The binder, a nanobody, covers a surface made of two neighbouring sets of strands, a helix and the loop at the target's N-terminus. The target is a bacterial protein containing a putative restriction endonuclease domain. All structures and binding effects here are computed, not measured, and may be mistaken.

Target sequence: MILPGGFKLPNGAERSPDASWIHKDRWNSLTPAEKEKFAPLCPDFVAELMSPSDSLEKTRLKMQEYMENGARLGWLINRRQKQVEIYRPDQEVEILQNPQFLSGETILPDFTLDLTDIW

Starting nanobody, numbered sequentially rather than by an antibody scheme: QVQLVESGGGLVQAGGSLRLSCAASGYTIDDYAMGWFRQAPGKEREGVAAMSGDKGLKLYADSVKGRFTISRDKGKNTVYLQMDSLKPEDTATYYCAASSLRGHLGYFDQWGQGTQVTVSS

In silico complex, binder last:
């Protein structure tokens, strides 16, 4: 069973987001060796689901890093405060209180995140 | 070796319900993104629902949102798709899939053999 460790971002950081999506052409351009540890790319979509012990400020910094390194959509899900922060390149962070659904937008077209079970 | 085996398909009247099951062996489903896909004759395979690993992020195709529910039972190492308010357009072969990339929702490299769902009007 193969479980890749995550992604090596263009800035050199090694990250393992809780959920990710990469267009298949970008993924298929990697060699098998590149896929085995930290794939040398930033996903198009990332999500971080905070555990109770996670620092919100550290997680926000991680989300900004993803955006600066090529991610096109990011979700920071804060279960403790029932809040979602939506990150998009070159835009202010959108904060939603107690949302039940989130659109995948153009990055995950025709898909919706269902948050009703998370809260 | 990883295996995924679907069950629960069948013929059902429009407006009815079915529950599909996907039993996994050779790995623990909590470590992987799991998904349900479907393919009708003459059409491309399309994603229906996906669930990230141990934290359970759930995504649905807009066409099934509010009608279908993905879930899991860790004790049985099984993923489910509860399908309610079924429509004839839901007729397809349904496939369970797993991603070898933890949490990655766009690449599924482990597939079941499929189970047929037919919704009559």
């Amino acid at each position: 069973m193969i479980l890749p460790g995550g992604f090596k971002l263009p800035n050199g950081a090694e990250r393992s987001p809780d959920a990710s999506w990469i267009h298949k052409d970008r993924w298929n351009s990697l060699t098998p060796a590149e896929k085995e540890k930290f794939a040398p790319l930033c996903p198009d979509f990332v999500a971080e689901l905070m555990s109770p012990s996670d620092s919100l400020e550290k997680t926000r910094l991680k989300m900004q890093e993803y955006m600066e390194n090529g991610a096109r959509l990011g979700w920071l899900i804060n279960r403790r405060q029932k809040q979602v922060e939506i990150y998009r390149p070159d835009q202010e962070v959108e904060i939603l209180q107690n949302p039940q659904f989130l659109s995948g937008e153009t990055i995950l077209p025709d898909f919706t995140l269902d948050l009703t079970d998370i809260w | 070796q990883v295996q995924l085996v679907e069950s629960g398909g069948g013929l059902v009247q429009a407006g009815g319900s079915l529950r599909l099951s996907c039993a996994a062996s050779g790995y623990t489903i909590d470590d992987y993104a799991m998904g349900w896909f479907r393919q009708a004759p003459g059409k491309e395979r399309e994603g229906v629902a996906a669930m990230s690993g141990d934290k359970g992020l759930k995504l649905y195709a807009d066409s099934v949102k509010g009608r279908f529910t993905i879930s899991r039972d860790k004790g049985k190492n099984t993923v489910y798709l509860q399908m309610d308010s079924l429509k004839p357009e839901d007729t397809a072969t349904y496939y369970c899939a797993a991603s070898s990339l933890r949490g990655h929702l766009g690449y599924f490299d482990q597939w079941g053999q499929g189970t047929q769902v037919t919704v009559s009007s």

At the start, the binder's CDR2 lays Leu57 and Leu59 against a hydrophobic patch formed by the target's Leu49, Trp75 and Leu113. Beside them, binder Lys55 and Lys58 form salt bridges with target Asp18 and Asp117. Binder residues 58, 60 and 62 make backbone hydrogen bonds with the target's Asp114, Thr112 and Asp110. CDR3 bonds to the backbone of target Ser20 and packs on Trp21, Ile22 and the helix residue Trp27. Each round mutates the template, meaning the best binder so far.

Round 1 changes Tyr107 to Asn in CDR3, which is predicted to be neutral for binding relative to the template. Both side chains pack on the target's Trp27, so a small amide appears able to stand in for the aromatic ring. The template keeps Tyr107.

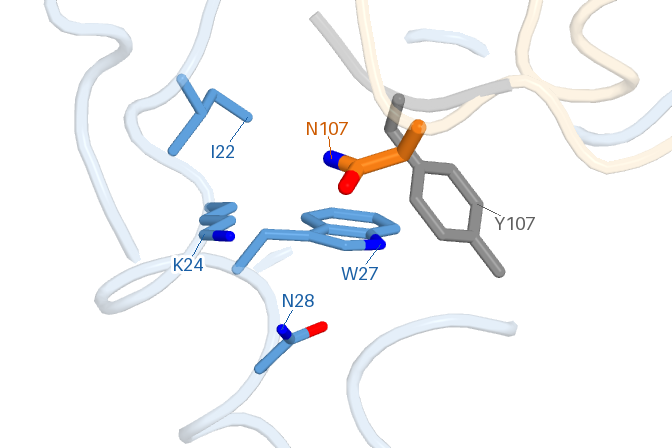
Tyr107 to Asn near target Ile22, Lys24 and Trp27, with the old side chain gray, the new one orange and target residues blue. Here and below, any dashes link polar atoms that lie close in one sampled model; some don't hold up in repeat predictions, and the text doesn't count them.

In round 2, with Lys55 to Val in CDR2, the binder is expected to bind about as well as the template. Lysine forms a salt bridge with target Asp18, packs on Leu49 and hydrogen-bonds to its backbone, whereas valine only packs on Asp18. Elsewhere, contacts with target Ile118 and Phe111 appear and one with Trp75 goes. Either the gains compensate or the salt bridge is worth little, as is common near solvent. Lys55 stays.

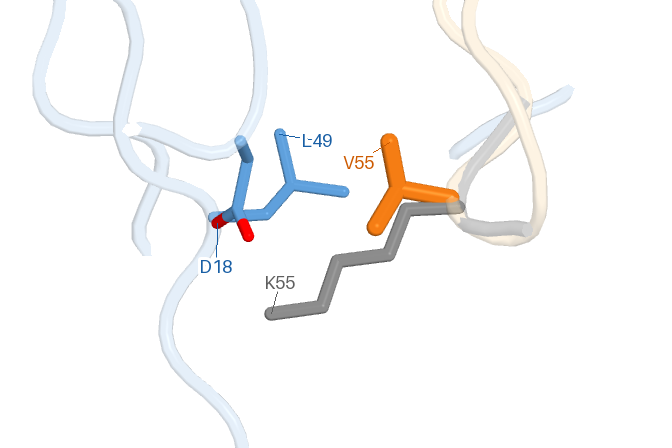
Lys55 to Val beside target Asp18 and Leu49.

Round 3 evaluates Leu59 to Trp, Leu105 to Met and Tyr107 to Leu, and the result is predicted to be a far looser binder than the template. No reliable bound arrangement emerges. In the template, Leu59 rests on target Trp75 and Leu113, Leu105 bonds through its backbone to Ser20, and Tyr107 meets Trp27. Tryptophan may crowd the hydrophobic patch, but the three effects cannot be separated, and none of the mutations is kept.

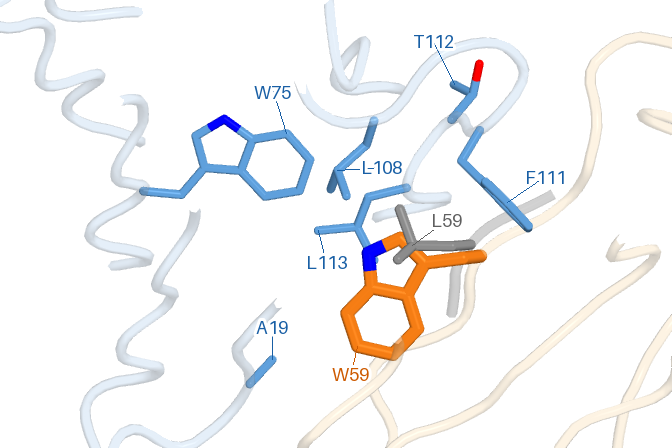
Leu59 to Trp among target Trp75, Phe111 and Leu113.

With Leu57 to Thr in round 4, the predicted affinity falls sharply, and the binder cannot be placed with confidence. Leucine sits on the target's Leu49 and Leu113. Threonine is shorter and brings a hydroxyl to these greasy side chains, which probably costs hydrophobic burial. Since this is the only mutation, the loss traces to position 57, and leucine remains.

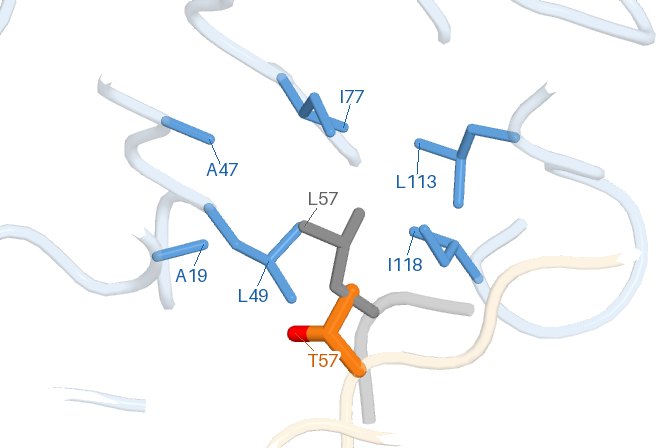
Leu57 to Thr near target Leu49, Ile77 and Leu113.

In round 5's variant, with Tyr27 to Phe, Tyr32 to Phe and Leu57 to Pro, the modelled association is weaker than the template's. In CDR1, position 27 makes no lasting contact either way, while Phe32 packs on target Met1 and Leu3, where tyrosine only grazes the N-terminus. Proline keeps target Leu113 but loses Leu49, and binder Leu59 leaves Trp75. Thinner CDR2 packing is a plausible cause, and the template stands.

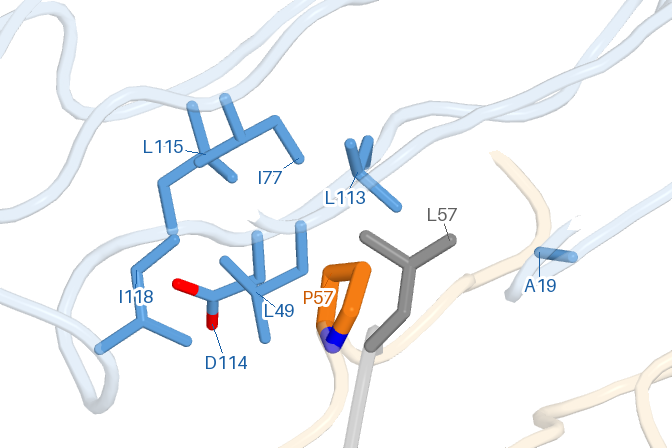
Leu57 to Pro near target Leu49, Leu113 and Ile118.

Taken as a set, round 6's Tyr27 to Phe, Leu57 to Val and Leu59 to Met give a variant predicted to bind less tightly than the template. Phe27 again stays off the target. Val57 adds target Ala19 to leucine's partners, and Met59 adds Phe111 and Thr112. These wider contacts do not explain the loss, although a branched valine and a flexible methionine might fit less snugly. The set is dropped.

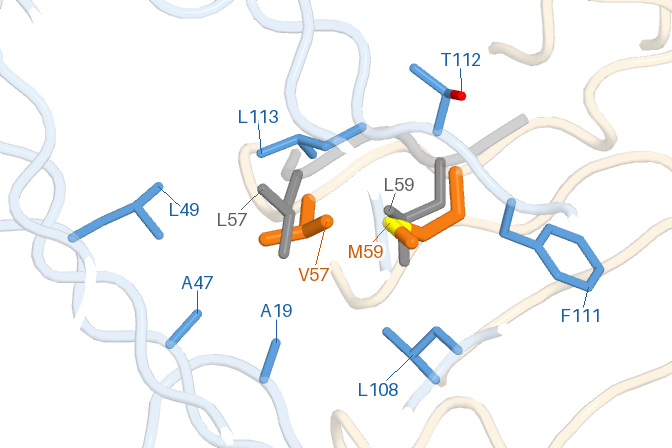
Leu57 to Val and Leu59 to Met near target Ala19, Leu49, Phe111 and Leu113.

Round 7 changes Leu57 to Tyr, which is computed to be very detrimental to binding. Tyrosine retains target Leu49 and Leu113, reaches Ala19, Ala47, Ile77 and Ile118, and hydrogen-bonds to the Leu49 backbone. Binder Ala61 gains target Phe111 while Leu59 loses Trp75. The ring may displace CDR2, though the contacts alone do not account for so large a drop. Leucine stays, with both smaller and larger replacements having fared worse.

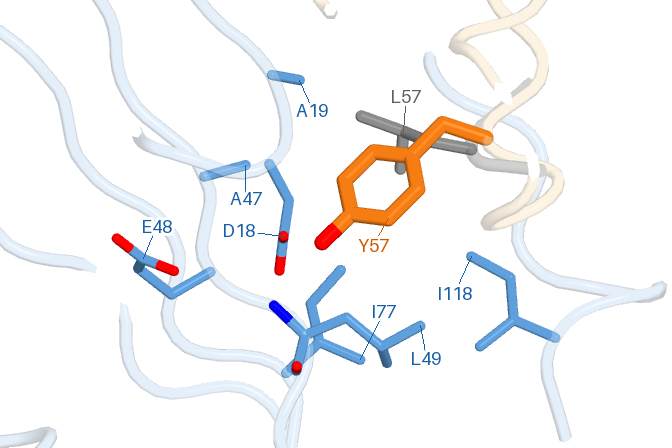
Leu57 to Tyr among target Ala19, Ala47, Leu49 and Ile77.

In round 8, with Ser100 to Arg, His104 to Leu and Tyr107 to Asn, the binder is predicted to bind better than the template. Serine only brushes the target's N-terminal loop, whereas arginine forms a salt bridge with Glu36. Leu104 gives up histidine's contact with target Trp21 and its hydrogen bond to the Ile22 backbone, packing instead on Ile22 and Trp27. Asn107 now supplies a hydrogen bond to that backbone, and binder Ala61 meets target Phe111.

Asn107 was neutral alone, so the gain presumably needs at least one of the other mutations. Leucine may cover the nonpolar surface while asparagine takes over the polar role. All three enter the template.

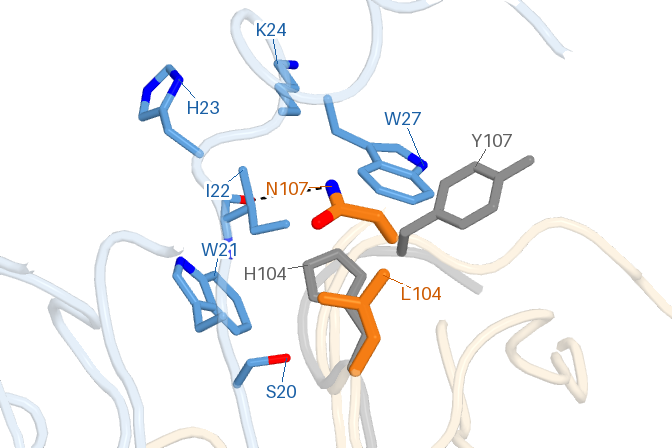
His104 to Leu and Tyr107 to Asn near target Trp21, Ile22 and Trp27.

Round 9 tests Ser52 to Lys, Leu59 to Met and Leu104 to Val, giving what is expected to be a much looser binder than the new template. The complex has no dependable model. In the template, Ser52 lies at the edge of target Asp18 and Ala19, Leu59 packs on Leu108, Phe111 and Leu113, and Leu104 covers Ile22 and Trp27. Disturbing both hydrophobic patches while adding a long charged side chain may be too much. Nothing carries forward.

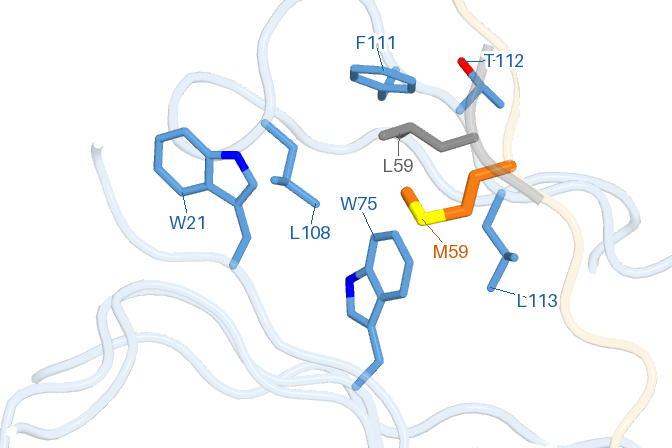
Leu59 to Met near target Leu108, Phe111 and Leu113.

With Leu101 to Phe in round 10, the computed affinity stays about where it was. Leucine packs on target Gly5, Phe7 and Trp27. Phenylalanine keeps Trp27 but trades the others for Leu3 and Lys35, and binder Arg100 gains a backbone hydrogen bond with Leu3. This looks like an even exchange, and the template keeps leucine.

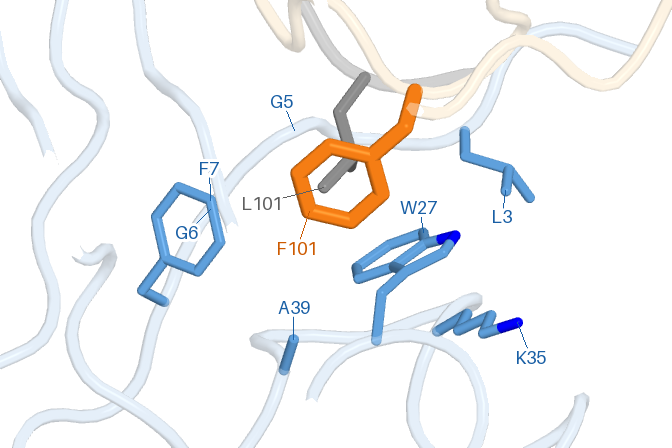
Leu101 to Phe among target Leu3, Phe7, Trp27 and Lys35.

In round 11's variant, with Tyr27 to Trp, Leu59 to Ala and Arg102 to Gly, the predicted association is far weaker than the template's. Position 27 remains off the target. Ala59 keeps only target Leu113, and Gly102 forfeits arginine's salt bridge with Asp18. Binder Ala61 and Asp62 also lose target Phe111, while the backbone bond to Ser20 shifts from Gly103 to Leu104. Removing side chains in both loops probably loosens the fit, and the variant is set aside.

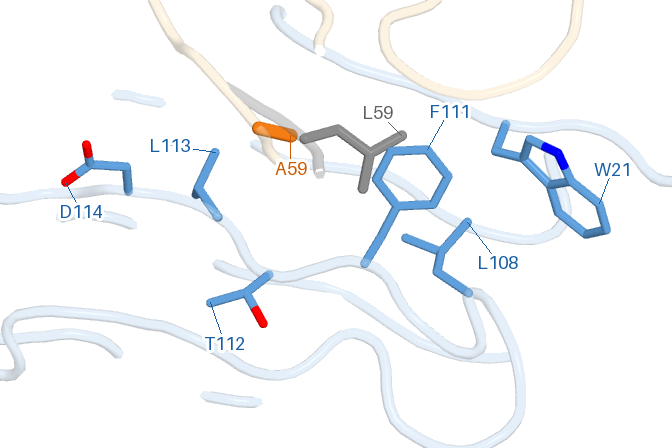
Leu59 to Ala near target Leu108, Phe111 and Leu113.

Taken together, round 12's Tyr32 to Asp, Leu101 to Trp and Gly103 to Trp yield a variant expected to bind less tightly than the template. Asp32 loses tyrosine's contact with target Ile2. Trp101 packs on Trp27 and Lys35 and hydrogen-bonds to the Lys35 backbone, while Trp103 keeps the Ser20 bond and takes over Gly5 and Phe7. Binder Ala61 loses target Phe111. Two indoles may strain the loop, but the cause is unresolved, and the template is unchanged.

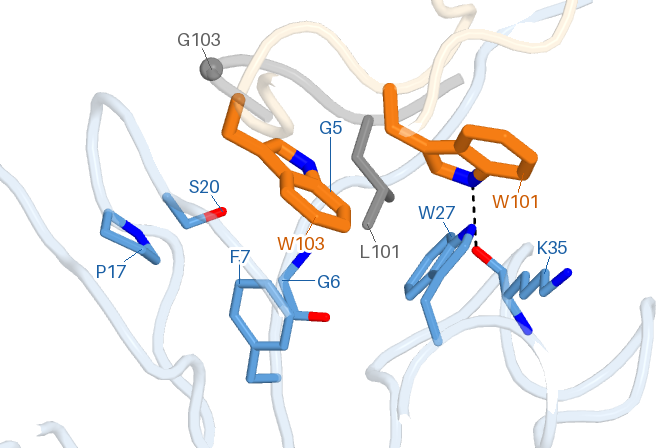
Leu101 to Trp and Gly103 to Trp near target Phe7, Ser20, Trp27 and Lys35.

Round 13 combines Arg100 to Lys, Arg102 to Tyr and Asp109 to Thr, a set predicted to be very detrimental to binding. No trustworthy placement is found. The template's two arginines pair with target Glu36 and Asp18, while Asp109 scarcely reaches Trp27. Tyrosine cannot form a salt bridge, and lysine offers fewer hydrogen bonds than arginine, so weakened charge pairing is one possible explanation. None of the three is adopted.

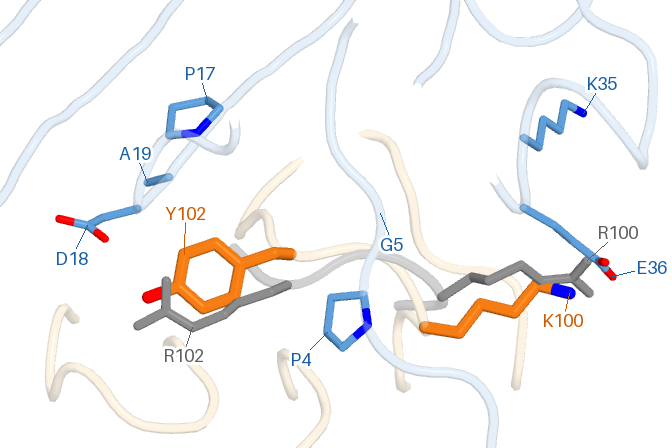
Arg100 to Lys and Arg102 to Tyr near target Asp18 and Glu36.

In round 14, with Ser52 to Ile, Ser99 to Gly and Arg100 to Thr, the binder is predicted to bind worse than the template. Ile52 packs on target Ala19, and position 99 stays out of contact. Thr100 loses the Glu36 salt bridge and only skims Leu3. Elsewhere, the binder gains packing on target Trp21 but loses it on Phe111 and Phe7. The missing arginine or a floppier loop could be responsible, and the template holds.

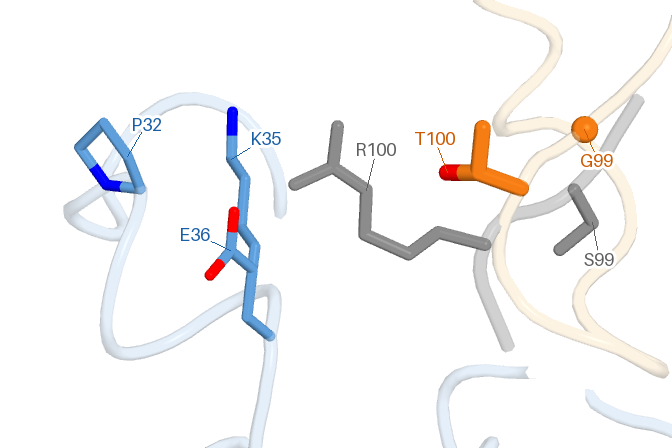
Ser99 to Gly and Arg100 to Thr near target Lys35 and Glu36.

Round 15 evaluates Tyr32 to Arg, and the result is predicted to be a tighter binder than the template. Tyrosine packs on target Ile2, whereas arginine hardly touches Met1, so its own contacts do not explain the gain. Binder Ser52 and Leu57 pick up target Ala19 and Leu113, and Leu101 loses Phe7, which suggests a small shift in seating. Arg32 joins the template.

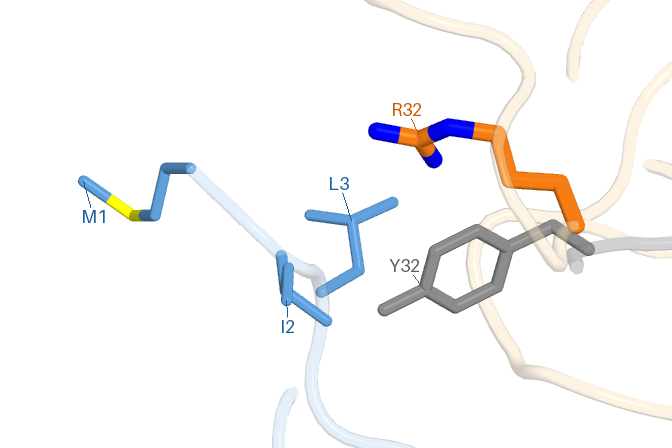
Tyr32 to Arg beside target Met1, Ile2 and Leu3.

With Ser52 to Leu, Ser99 to Asn and Leu101 to Phe in round 16, the modelled affinity rises. Leu52 packs on target Ala19, as serine does, and Asn99 makes no stable contact. Where the template's Leu101 meets only Trp27, Phe101 spans target Leu3, Gly5, Phe7, Trp27, Lys35 and Ala39. Binder Lys55 pairs with Asp18 as Arg102 leaves it for the Leu3 backbone, and Leu57 loses Ile77. Phe101 was neutral on an earlier template, so any benefit from it probably depends on the accompanying mutations or on Arg32. All three are kept.

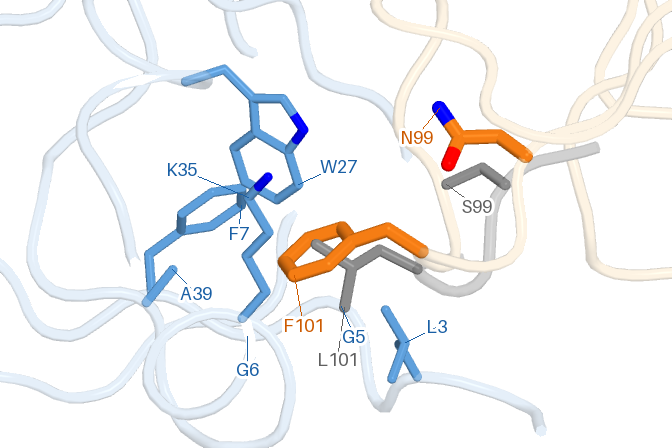
Ser99 to Asn and Leu101 to Phe near target Leu3, Phe7, Trp27 and Lys35.

This variant is the best overall, with a confidently modelled interface and predicted binding far better than the start's. It carries Arg32, Leu52, Asn99, Arg100, Phe101, Leu104 and Asn107.

Final sequence: QVQLVESGGGLVQAGGSLRLSCAASGYTIDDRAMGWFRQAPGKEREGVAAMLGDKGLKLYADSVKGRFTISRDKGKNTVYLQMDSLKPEDTATYYCAANRFRGLLGNFDQWGQGTQVTVSS

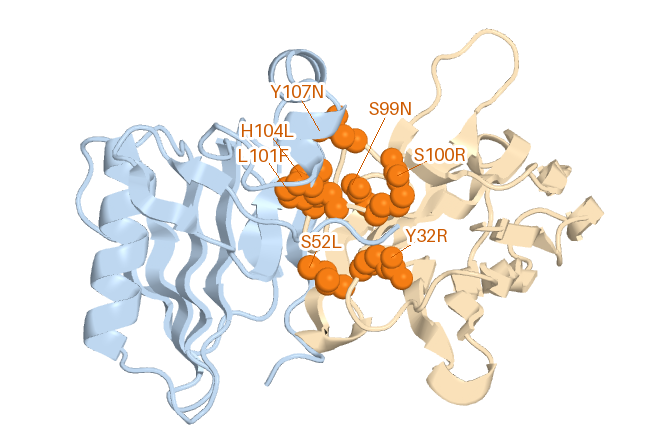
The final complex, with the target pale blue, the binder pale orange and the side chains that differ from the start as orange spheres.

Against this target, the predictions favor medium-sized aliphatic side chains on the patch around its Leu113. Binder Leu57 has the clearest support, since threonine and tyrosine each cost heavily alone. Every variant replacing Leu59 also loses, though always alongside other mutations. Around the target's Trp27, the favored combination is Phe101 reaching toward the N-terminal loop, Leu104 on Trp21 and Ile22, and Asn107 bonding to the Ile22 backbone.

The best model also retains backbone pairing with target Ser20, Asp110, Thr112 and Asp114, and the salt bridge from binder Lys58 to Asp117, although their importance is not tested separately. It favors arginine at binder position 32 and keeps it at 100 and 102, where the final contacts are through the backbone, so no particular CDR3 salt bridge is shown to be essential. The predictions argue against polar or aromatic residues at 57, against trimming 59 and 102 together, and against adding bulk merely because it touches more of the target.